Student: The target is an ESAT-6-like protein from Clostridium, possibly just one domain: MSGNIKFSPEQGREMASEIIRRRDTIEGELNALSNLISGELCAQWEGAASRQYADQYEQLKSSVMANFVTMLEDLSAQLNSIVEAMEAADQDIASKIKMV

The starting design is a 71-residue minibinder: SSGMSFEQKVERGDRLIDEARSFARETIAVLNGVIARAERPARRGNPYARRALRAARRRRRRLRRFLRAID

Co-folded model of the target and the binder:
Amino acid sequence: MSGNIKFSPEQGREMASEIIRRRDTIEGELNALSNLISGELCAQWEGAASRQYADQYEQLKSSVMANFVTMLEDLSAQLNSIVEAMEAADQDIASKIKMV
Amino acid sequence: SSGMSFEQKVERGDRLIDEARSFARETIAVLNGVIARAERPARRGNPYARRALRAARRRRRRLRRFLRAID
């Protein structure tokens, strides 16, 4: 299956761990940028474009990106559960075939 | 002043969105692998494969919804 997406329990567990690391990074970057934008709102704004970007950023952060961050925690847990299910499937199939 | 310029804040926000988009796509690729591997055993009635298939498809759907929301 060299031309297709491959899956292994090892890849799945590695991705579950990576999901948590990337969630922490993304959440940290969201907060850092929010602090920079809010800390300079009055002093650094140069008209409608800057204000509009700040408003759009806070809307994006609070609605879309925050939901994504929450989803990543669920996804990590579920990916570990999926890996366990696939291992169980492999073991179940093997147990119904004669031992080698 | 001593803070980041408007243009730098925009660029930083764009990179963050690009990072999230890229990671969502990487995760979908892993889920596609699960789905591809689980489909045949699930069709044959393997309960573990059916569980994995449903869970992977549900999460892939959520990630695709996210990608549309940031598009």
């Amino acid at each position: 299956m060299s031309g297709n997406i491959k899956f292994s329990p090892e890849q799945g567990r590695e991705m579950a761990s990576e999901i948590i690391r990337r969630r922490d990074t993304i959440e940290g970057e969201l907060n850092a940028l929010s602090n920079l934008i809010s800390g300079e709102l009055c002093a650094q704004w140069e008209g409608a474009a800057s204000r509009q970007y700040a408003d759009q950023y806070e809307q994006l952060k609070s609605s879309v990106m925050a939901n994504f961050v929450t989803m990543l925690e669920d996804l990590s847990a579920q990916l570990n559960s999926i890996v366990e299910a696939m291992e169980a499937a492999d073991q179940d199939i093997a147990s119904k075939i004669k031992m080698v | 002043s001593s803070g980041m310029s408007f243009e730098q804040k925009v660029e930083r926000g764009d990179r963050l969105i690009d990072e999230a988009r890229s990671f969502a796509r990487e995760t979908i690729a892993v889920l596609n692998g699960v789905i591809a591997r689980a489909e045949r055993p699930a069709r044959r009635g393997n309960p573990y494969a059916r569980r994995a298939l449903r869970a992977a498809r549900r999460r892939r759907r959520r990630l695709r919804r996210f990608l549309r929301a940031i598009d």

Where do they meet?

Tutor: The binder's two helices lie along a mostly helical, hydrophobic face of the target, including Phe68, Met71, Leu75, Ile82 and Met86, with charged residues such as Arg22, Glu40 and Asp74 alongside. All structures and binding changes here are computed, and none is confirmed by measurement. Each mutant is built on the running best and compared with it.

Student: Binder Ala52 rests against target Met86. Does A52T help, hurt, or do neither?

Tutor: It is predicted to hurt badly. The mutant has no reliable placement on the target, so new contacts can't be read. A branched side chain may simply not fit here.

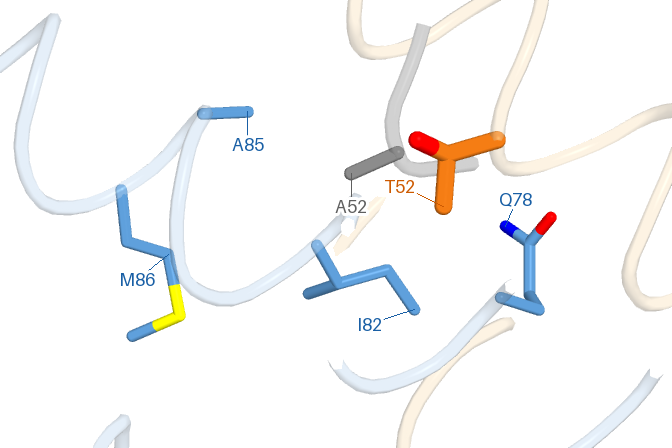
A52T near target Ile82 and Met86, with the old side chain gray, the new one orange and target residues blue. Here and below, any dashes link polar atoms that lie close in one sampled model; only those that persist from model to model count as bonds in the text.

Student: Binder Tyr48 covers target Ala88, Ala89 and Asp92. Does Y48M weaken the interaction?

Tutor: Yes, the prediction is weaker. Methionine meets target Ala85 instead, and binder Glu19 loses its salt bridge to target Arg22. Leaving the tyrosine's patch may be the cost in this design.

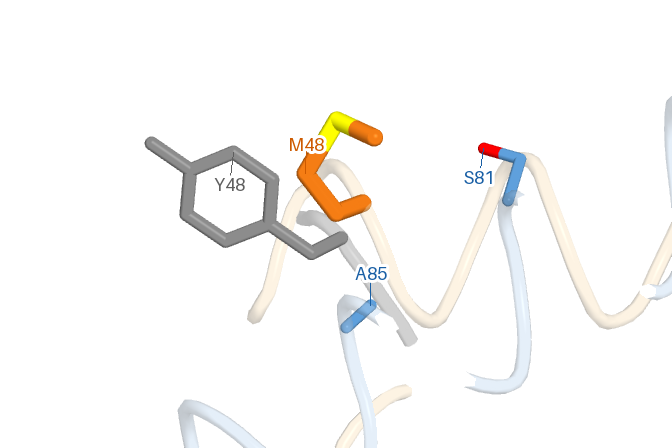
Y48M near target Ser81 and Ala85, with the old binder laid onto the new pose.

Student: Binder Ala20 touches target Phe68. Does A20S make a better binder?

Tutor: It does, as modelled, and becomes the running best. Serine keeps that contact while binder Glu19 loses its salt bridge, so the contacts don't explain the gain.

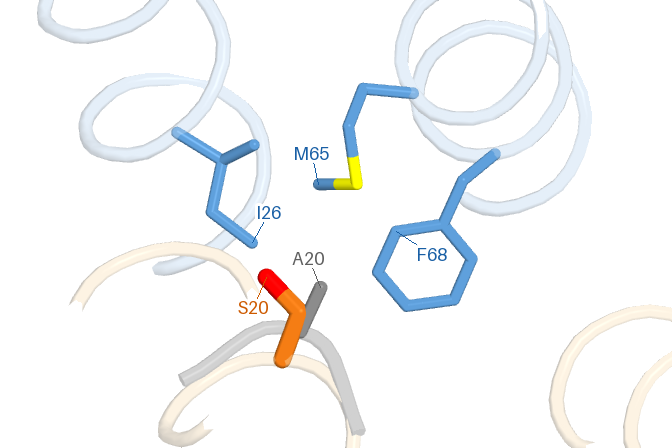
A20S among target Ile26, Met65 and Phe68.

Student: Binder Phe66 nestles among target Val64, Met65, Phe68 and Met71. With F66L, is binding increased, decreased or unchanged?

Tutor: Decreased, by prediction. Leucine reaches only Phe68 and Met71. A flat ring may suit this patch better than a branched chain.

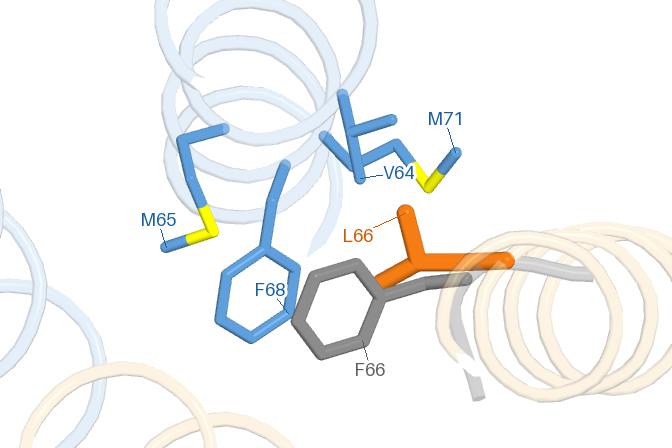
F66L beside target Val64, Met65, Phe68 and Met71.

Student: Binder Phe23 contacts target Met15, Glu18, Ile19, Arg22 and Leu72. Would F23V be a step backward?

Tutor: No, a predicted step forward, and we keep it. Valine retains only Arg22, but binder Glu19 regains its salt bridge to that arginine and touches target Ile26, while binder Ser22 hydrogen-bonds to the arginine too. The bulky ring probably kept its neighbours from settling in.

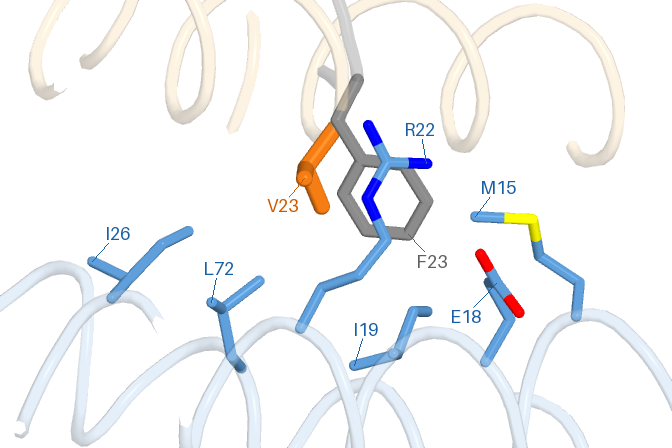
F23V near target Met15, Ile19, Arg22 and Leu72.

Student: Binder Arg59 forms a salt bridge with target Asp74, lies against Leu75 and hydrogen-bonds to Gln78. How does R59A compare with the running best?

Tutor: It is expected to bind comparably, so it isn't kept. Alanine only grazes Leu75 and Gln78. Perhaps the arginine's polar bonds barely repay the water they displace.

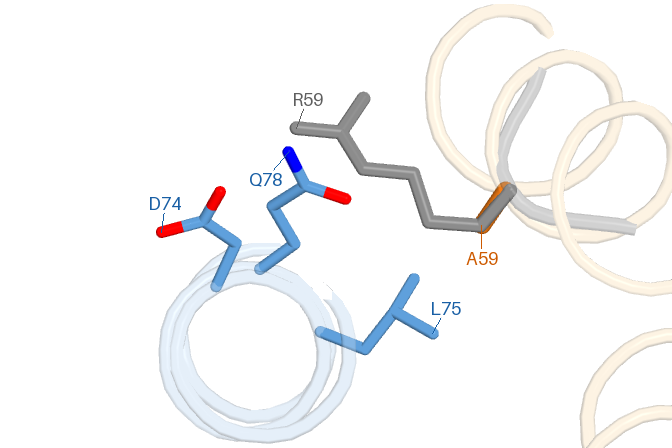
R59A facing target Asp74, Leu75 and Gln78.

Student: Binder Ala69 touches target Val64. How would you rate A69L?

Tutor: Neutral in the prediction. Leucine finds no partner beyond Val64, so its extra bulk seems to buy nothing.

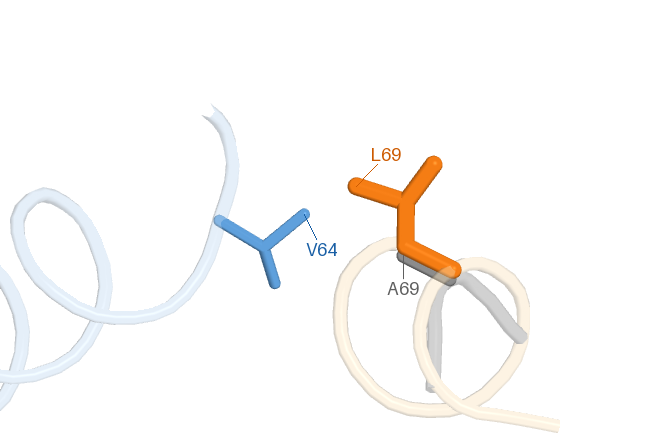
A69L beside target Val64.

Student: Binder Val10 leans on target Tyr53. Does V10L weaken the interaction?

Tutor: No, the modelled interaction is essentially unaffected. Leucine leaves Tyr53 and brushes target Gln56, suggesting the original contact carries little weight.

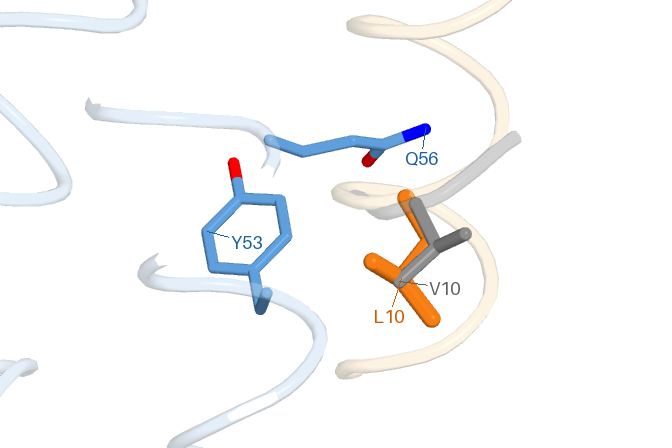
V10L near target Tyr53 and Gln56.

Student: Binder Lys9 touches target Leu36 and pairs with Glu40, binder Pro41 touches target Ile93, binder Arg44 has no lasting partner, and binder Arg59 still holds target Asp74, Leu75 and Gln78. Do K9V, P41W, R44A and R59G together make a better binder?

Tutor: Yes, the prediction improves, and all four carry forward. Val9 meets target Ile37, and Trp41 spreads across target Met86, Ala89, Asp90 and Ile93. Ala44 stays free, and Gly59 skims target Leu75. Added hydrophobic burial is a plausible reason, but no single edit can take the credit.

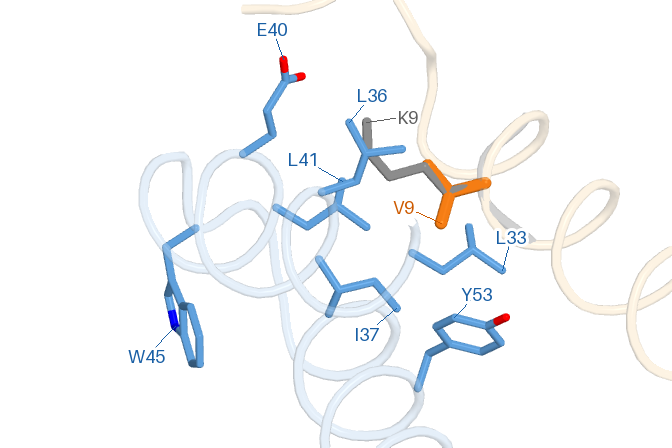
K9V near target Leu36, Ile37 and Glu40.

Student: Binder Phe66 still sits among target Val64, Met65, Phe68 and Met71. How do you classify binding after F66H?

Tutor: Unchanged, as computed. Histidine keeps only Phe68, while binder Ser20 gains target Met65 and binder Val23 gains target Phe68. Those contacts, or the retained flat ring, may explain why it fares differently from leucine, which was tried in an earlier design.

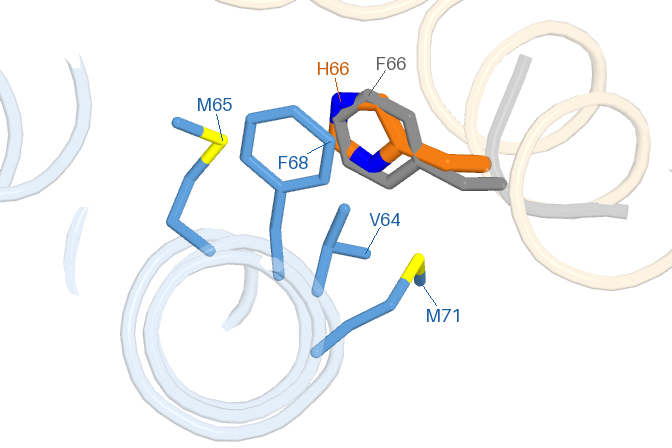
F66H beside target Val64, Met65, Phe68 and Met71.

Student: Binder Phe6 touches target Ser50 and Tyr53, binder Val10 also meets Tyr53, binder Ala49 grazes target Ala89, and binder Arg62 touches target Met71 and pairs with Asp74. Would F6H, V10W, A49Y and R62Y be a step backward?

Tutor: Yes, predicted binding worsens. His6 moves to target Trp45, Trp10 stays on Tyr53, and Tyr49 meets target Met86 and Ala89 and hydrogen-bonds to Asp90. Tyr62 keeps Met71 without the salt bridge. That loss could matter, though this mutant can't separate the causes.

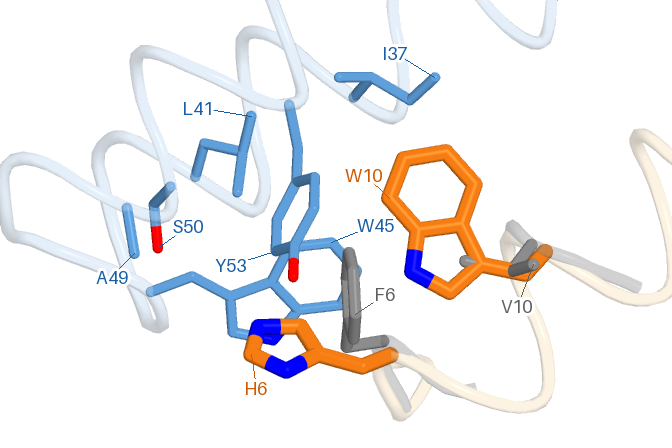
F6H and V10W near target Trp45, Ser50 and Tyr53.

Student: Binder Ser2 hydrogen-bonds to target Glu40, and binder Val10 touches target Tyr53. Binder Val34 meets target Phe7, Ile82 and Met86, and binder Tyr48 covers target Ala88, Ala89 and Asp92. How does a mutant with S2V, V10I, V34I and Y48M compare?

Tutor: Its computed binding is similar. Val2 lets go of Glu40, and binder Arg37 loses its polar bonds to target Phe7 and Asp90. The other replacements keep their partners, which may be enough.

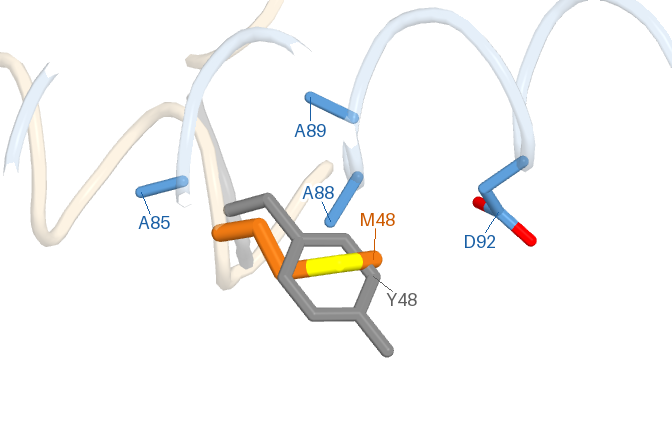
Y48M near target Ala88, Ala89 and Asp92.

Student: Binder Ser20 touches target Phe68, and binder Ala38 touches target Met86. Binder Tyr48 covers its usual patch, and binder Ala49 grazes target Ala89. How do S20T, A38N, Y48L and A49L rate?

Tutor: Together they are predicted to hurt greatly. Thr20 keeps Phe68, Asn38 hardly reaches Met86, Leu48 loses target Asp92, and Leu49 meets Met86 and Ala89. Binder Asn46 also loses Ala89 and its hydrogen bond to Asp92. Crowding around Met86 is one possible cause.

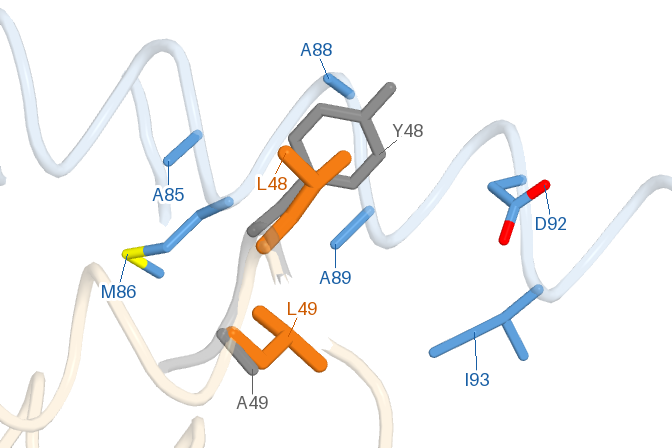
Y48L and A49L near target Met86, Ala89 and Asp92.

Student: Binder Tyr48 still covers target Ala88, Ala89 and Asp92. Does Y48M alone weaken the current design?

Tutor: No, predicted binding hardly moves, although binder Arg37 loses its salt bridge to target Asp90. This time methionine stays on the tyrosine's patch. Binder Trp41 may now steady that end, so the same edit can fare differently as its surroundings change.

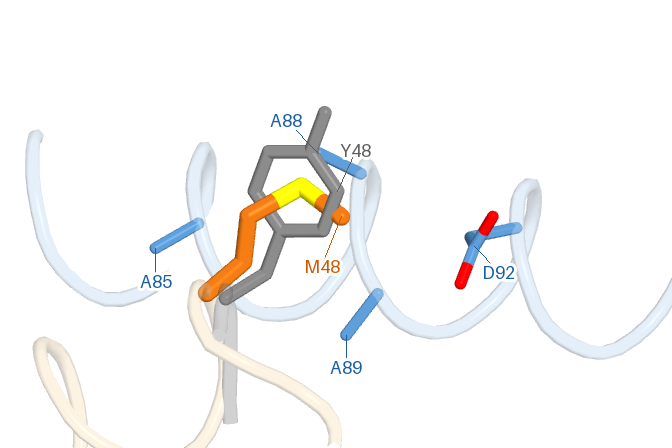
Y48M beside target Ala85, Ala88, Ala89 and Asp92.

Student: Binder Arg62 touches target Met71 and pairs with Asp74. Does R62Y alone make a better binder?

Tutor: No, a worse one in the prediction. Tyrosine keeps Met71 but cannot form the salt bridge, and binder Phe66 loses Met71. With binder Arg59 gone, Asp74 probably relies on this positive charge.

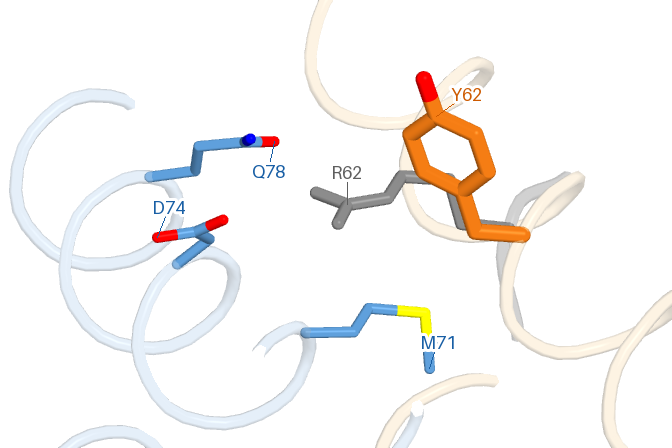
R62Y facing target Met71, Asp74 and Gln78.

Student: Binder Glu19 pairs with target Arg22 and touches Ile26. Does E19D increase binding, decrease it or leave it unchanged?

Tutor: It is computed to be unchanged. The shorter aspartate gives up both for a backbone hydrogen bond with Arg22, so that salt bridge looks dispensable.

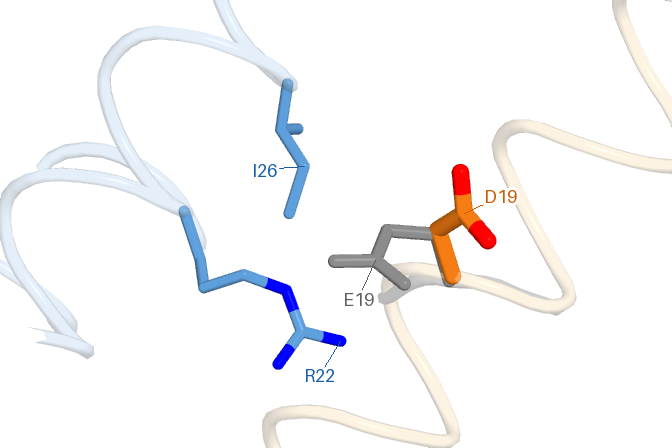
E19D near target Arg22 and Ile26.

Student: Binder Gly3 skims target Glu40, and binder Gly59 skims target Leu75. Binder Arg12 pairs with target Glu29 and touches Leu33, and binder Leu16 sits among target Ile26, Glu29, Leu30 and Leu33. Would G3R, R12Y, L16Y and G59V be a step backward?

Tutor: Yes, predicted binding falls sharply. Arg3 brushes target Gln44, and Val59 meets target Leu75 and Gln78. Tyr12 gains target Leu36 but drops the salt bridge, and Tyr16 trades Ile26 for target Met65. Binder Val23, Val30 and Leu63 each lose a hydrophobic contact, so the added bulk may be wedging the helices away.

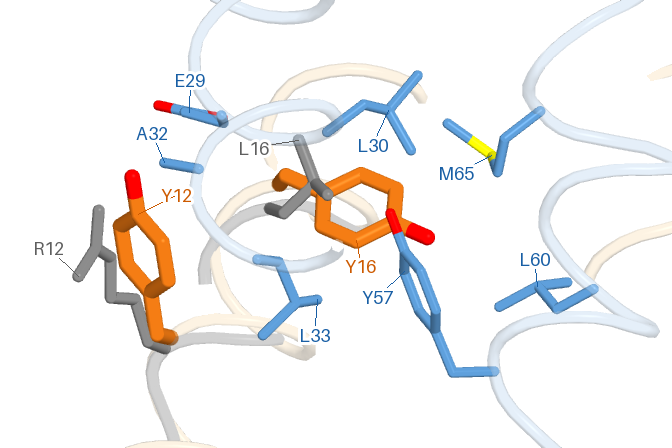
L16Y and R12Y near target Glu29, Leu30, Leu33 and Met65.

Student: Binder Ser22 hydrogen-bonds to target Arg22. Where does S22D stand against the running best?

Tutor: About level, as modelled. Despite its opposite charge, aspartate scarcely reaches the arginine, which binder Glu19 and Glu26 may already satisfy.

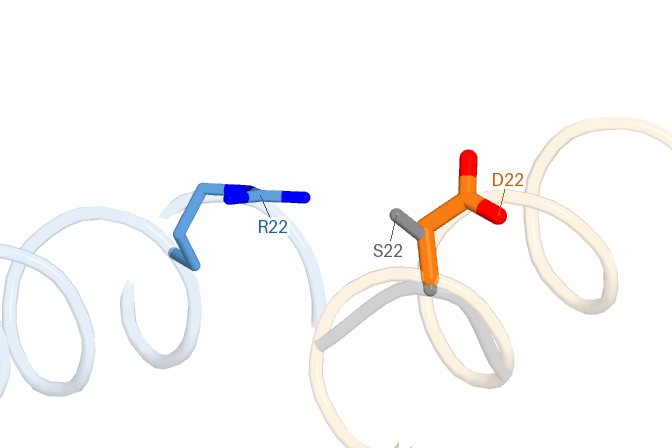
S22D beside target Arg22.

Student: Binder Phe6 touches target Ser50 and Tyr53, and binder Glu26 touches target Met15 and pairs with Arg22. Binder Val30 meets target Phe7, Met15 and Leu79, and binder Ile70 grazes target Val64 and Met65. Do F6L, E26R, V30L and I70K help, hurt, or do neither?

Tutor: They hurt severely in the prediction. Leu6 loses Ser50, Leu30 loses Phe7, and Lys70 finds no stable partner. Arg26 pairs with target Glu18 but sits close to Arg22, whose hydrogen bond with binder Ser22 disappears. Repulsion between the arginines is a reasonable suspect, though it isn't isolated.

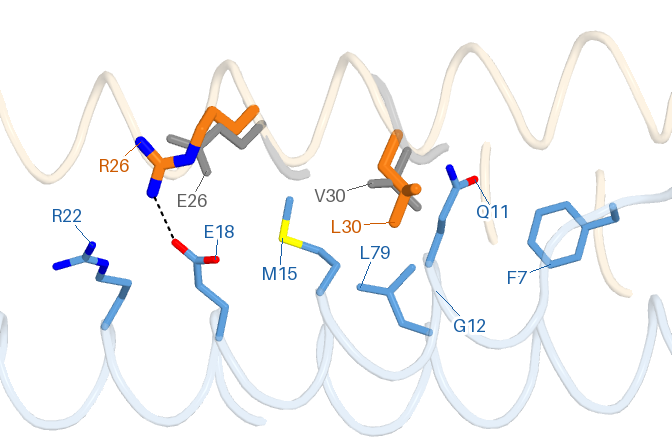
V30L and E26R near target Phe7, Met15, Glu18 and Arg22.

Student: Which design comes out best overall?

Tutor: The one carrying K9V, A20S, F23V, P41W, R44A and R59G. It is predicted to bind far better than the start, with a confidently modelled interface: SSGMSFEQVVERGDRLIDESRSVARETIAVLNGVIARAERWARAGNPYARRALRAARRGRRRLRRFLRAID

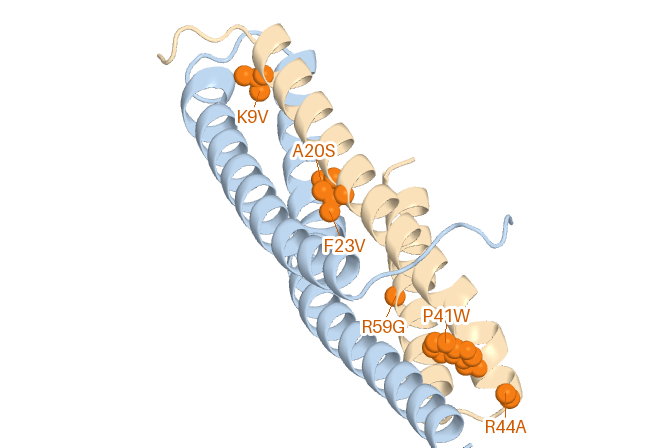
The final complex, with the target pale blue, the binder pale orange and side chains that differ from the start as orange spheres.

Student: So what does this target want from a binder?

Tutor: The predictions favor a snug, mostly hydrophobic strip: binder Leu16 against target Leu30 and Leu33, valines at binder positions 23 and 30, and a flat ring at 66 beside target Phe68. Near target Met86, they favor small binder residues at 52 and possibly 38, with Trp41 and Tyr48 covering the helix end. Binder position 20 does better with serine than alanine. Val9 and Trp41 have support only as part of a group.

For charges, they favor binder Arg62 opposite target Asp74 and, less certainly, binder Glu26 by target Arg22 and binder Arg12 by target Glu29. Binder positions 10, 19, 22, 59 and 69 tolerate modest changes. The things to avoid are threonine at 52, phenylalanine at 23, leucine at 66, tyrosine at 62 and, probably, another positive charge beside target Arg22.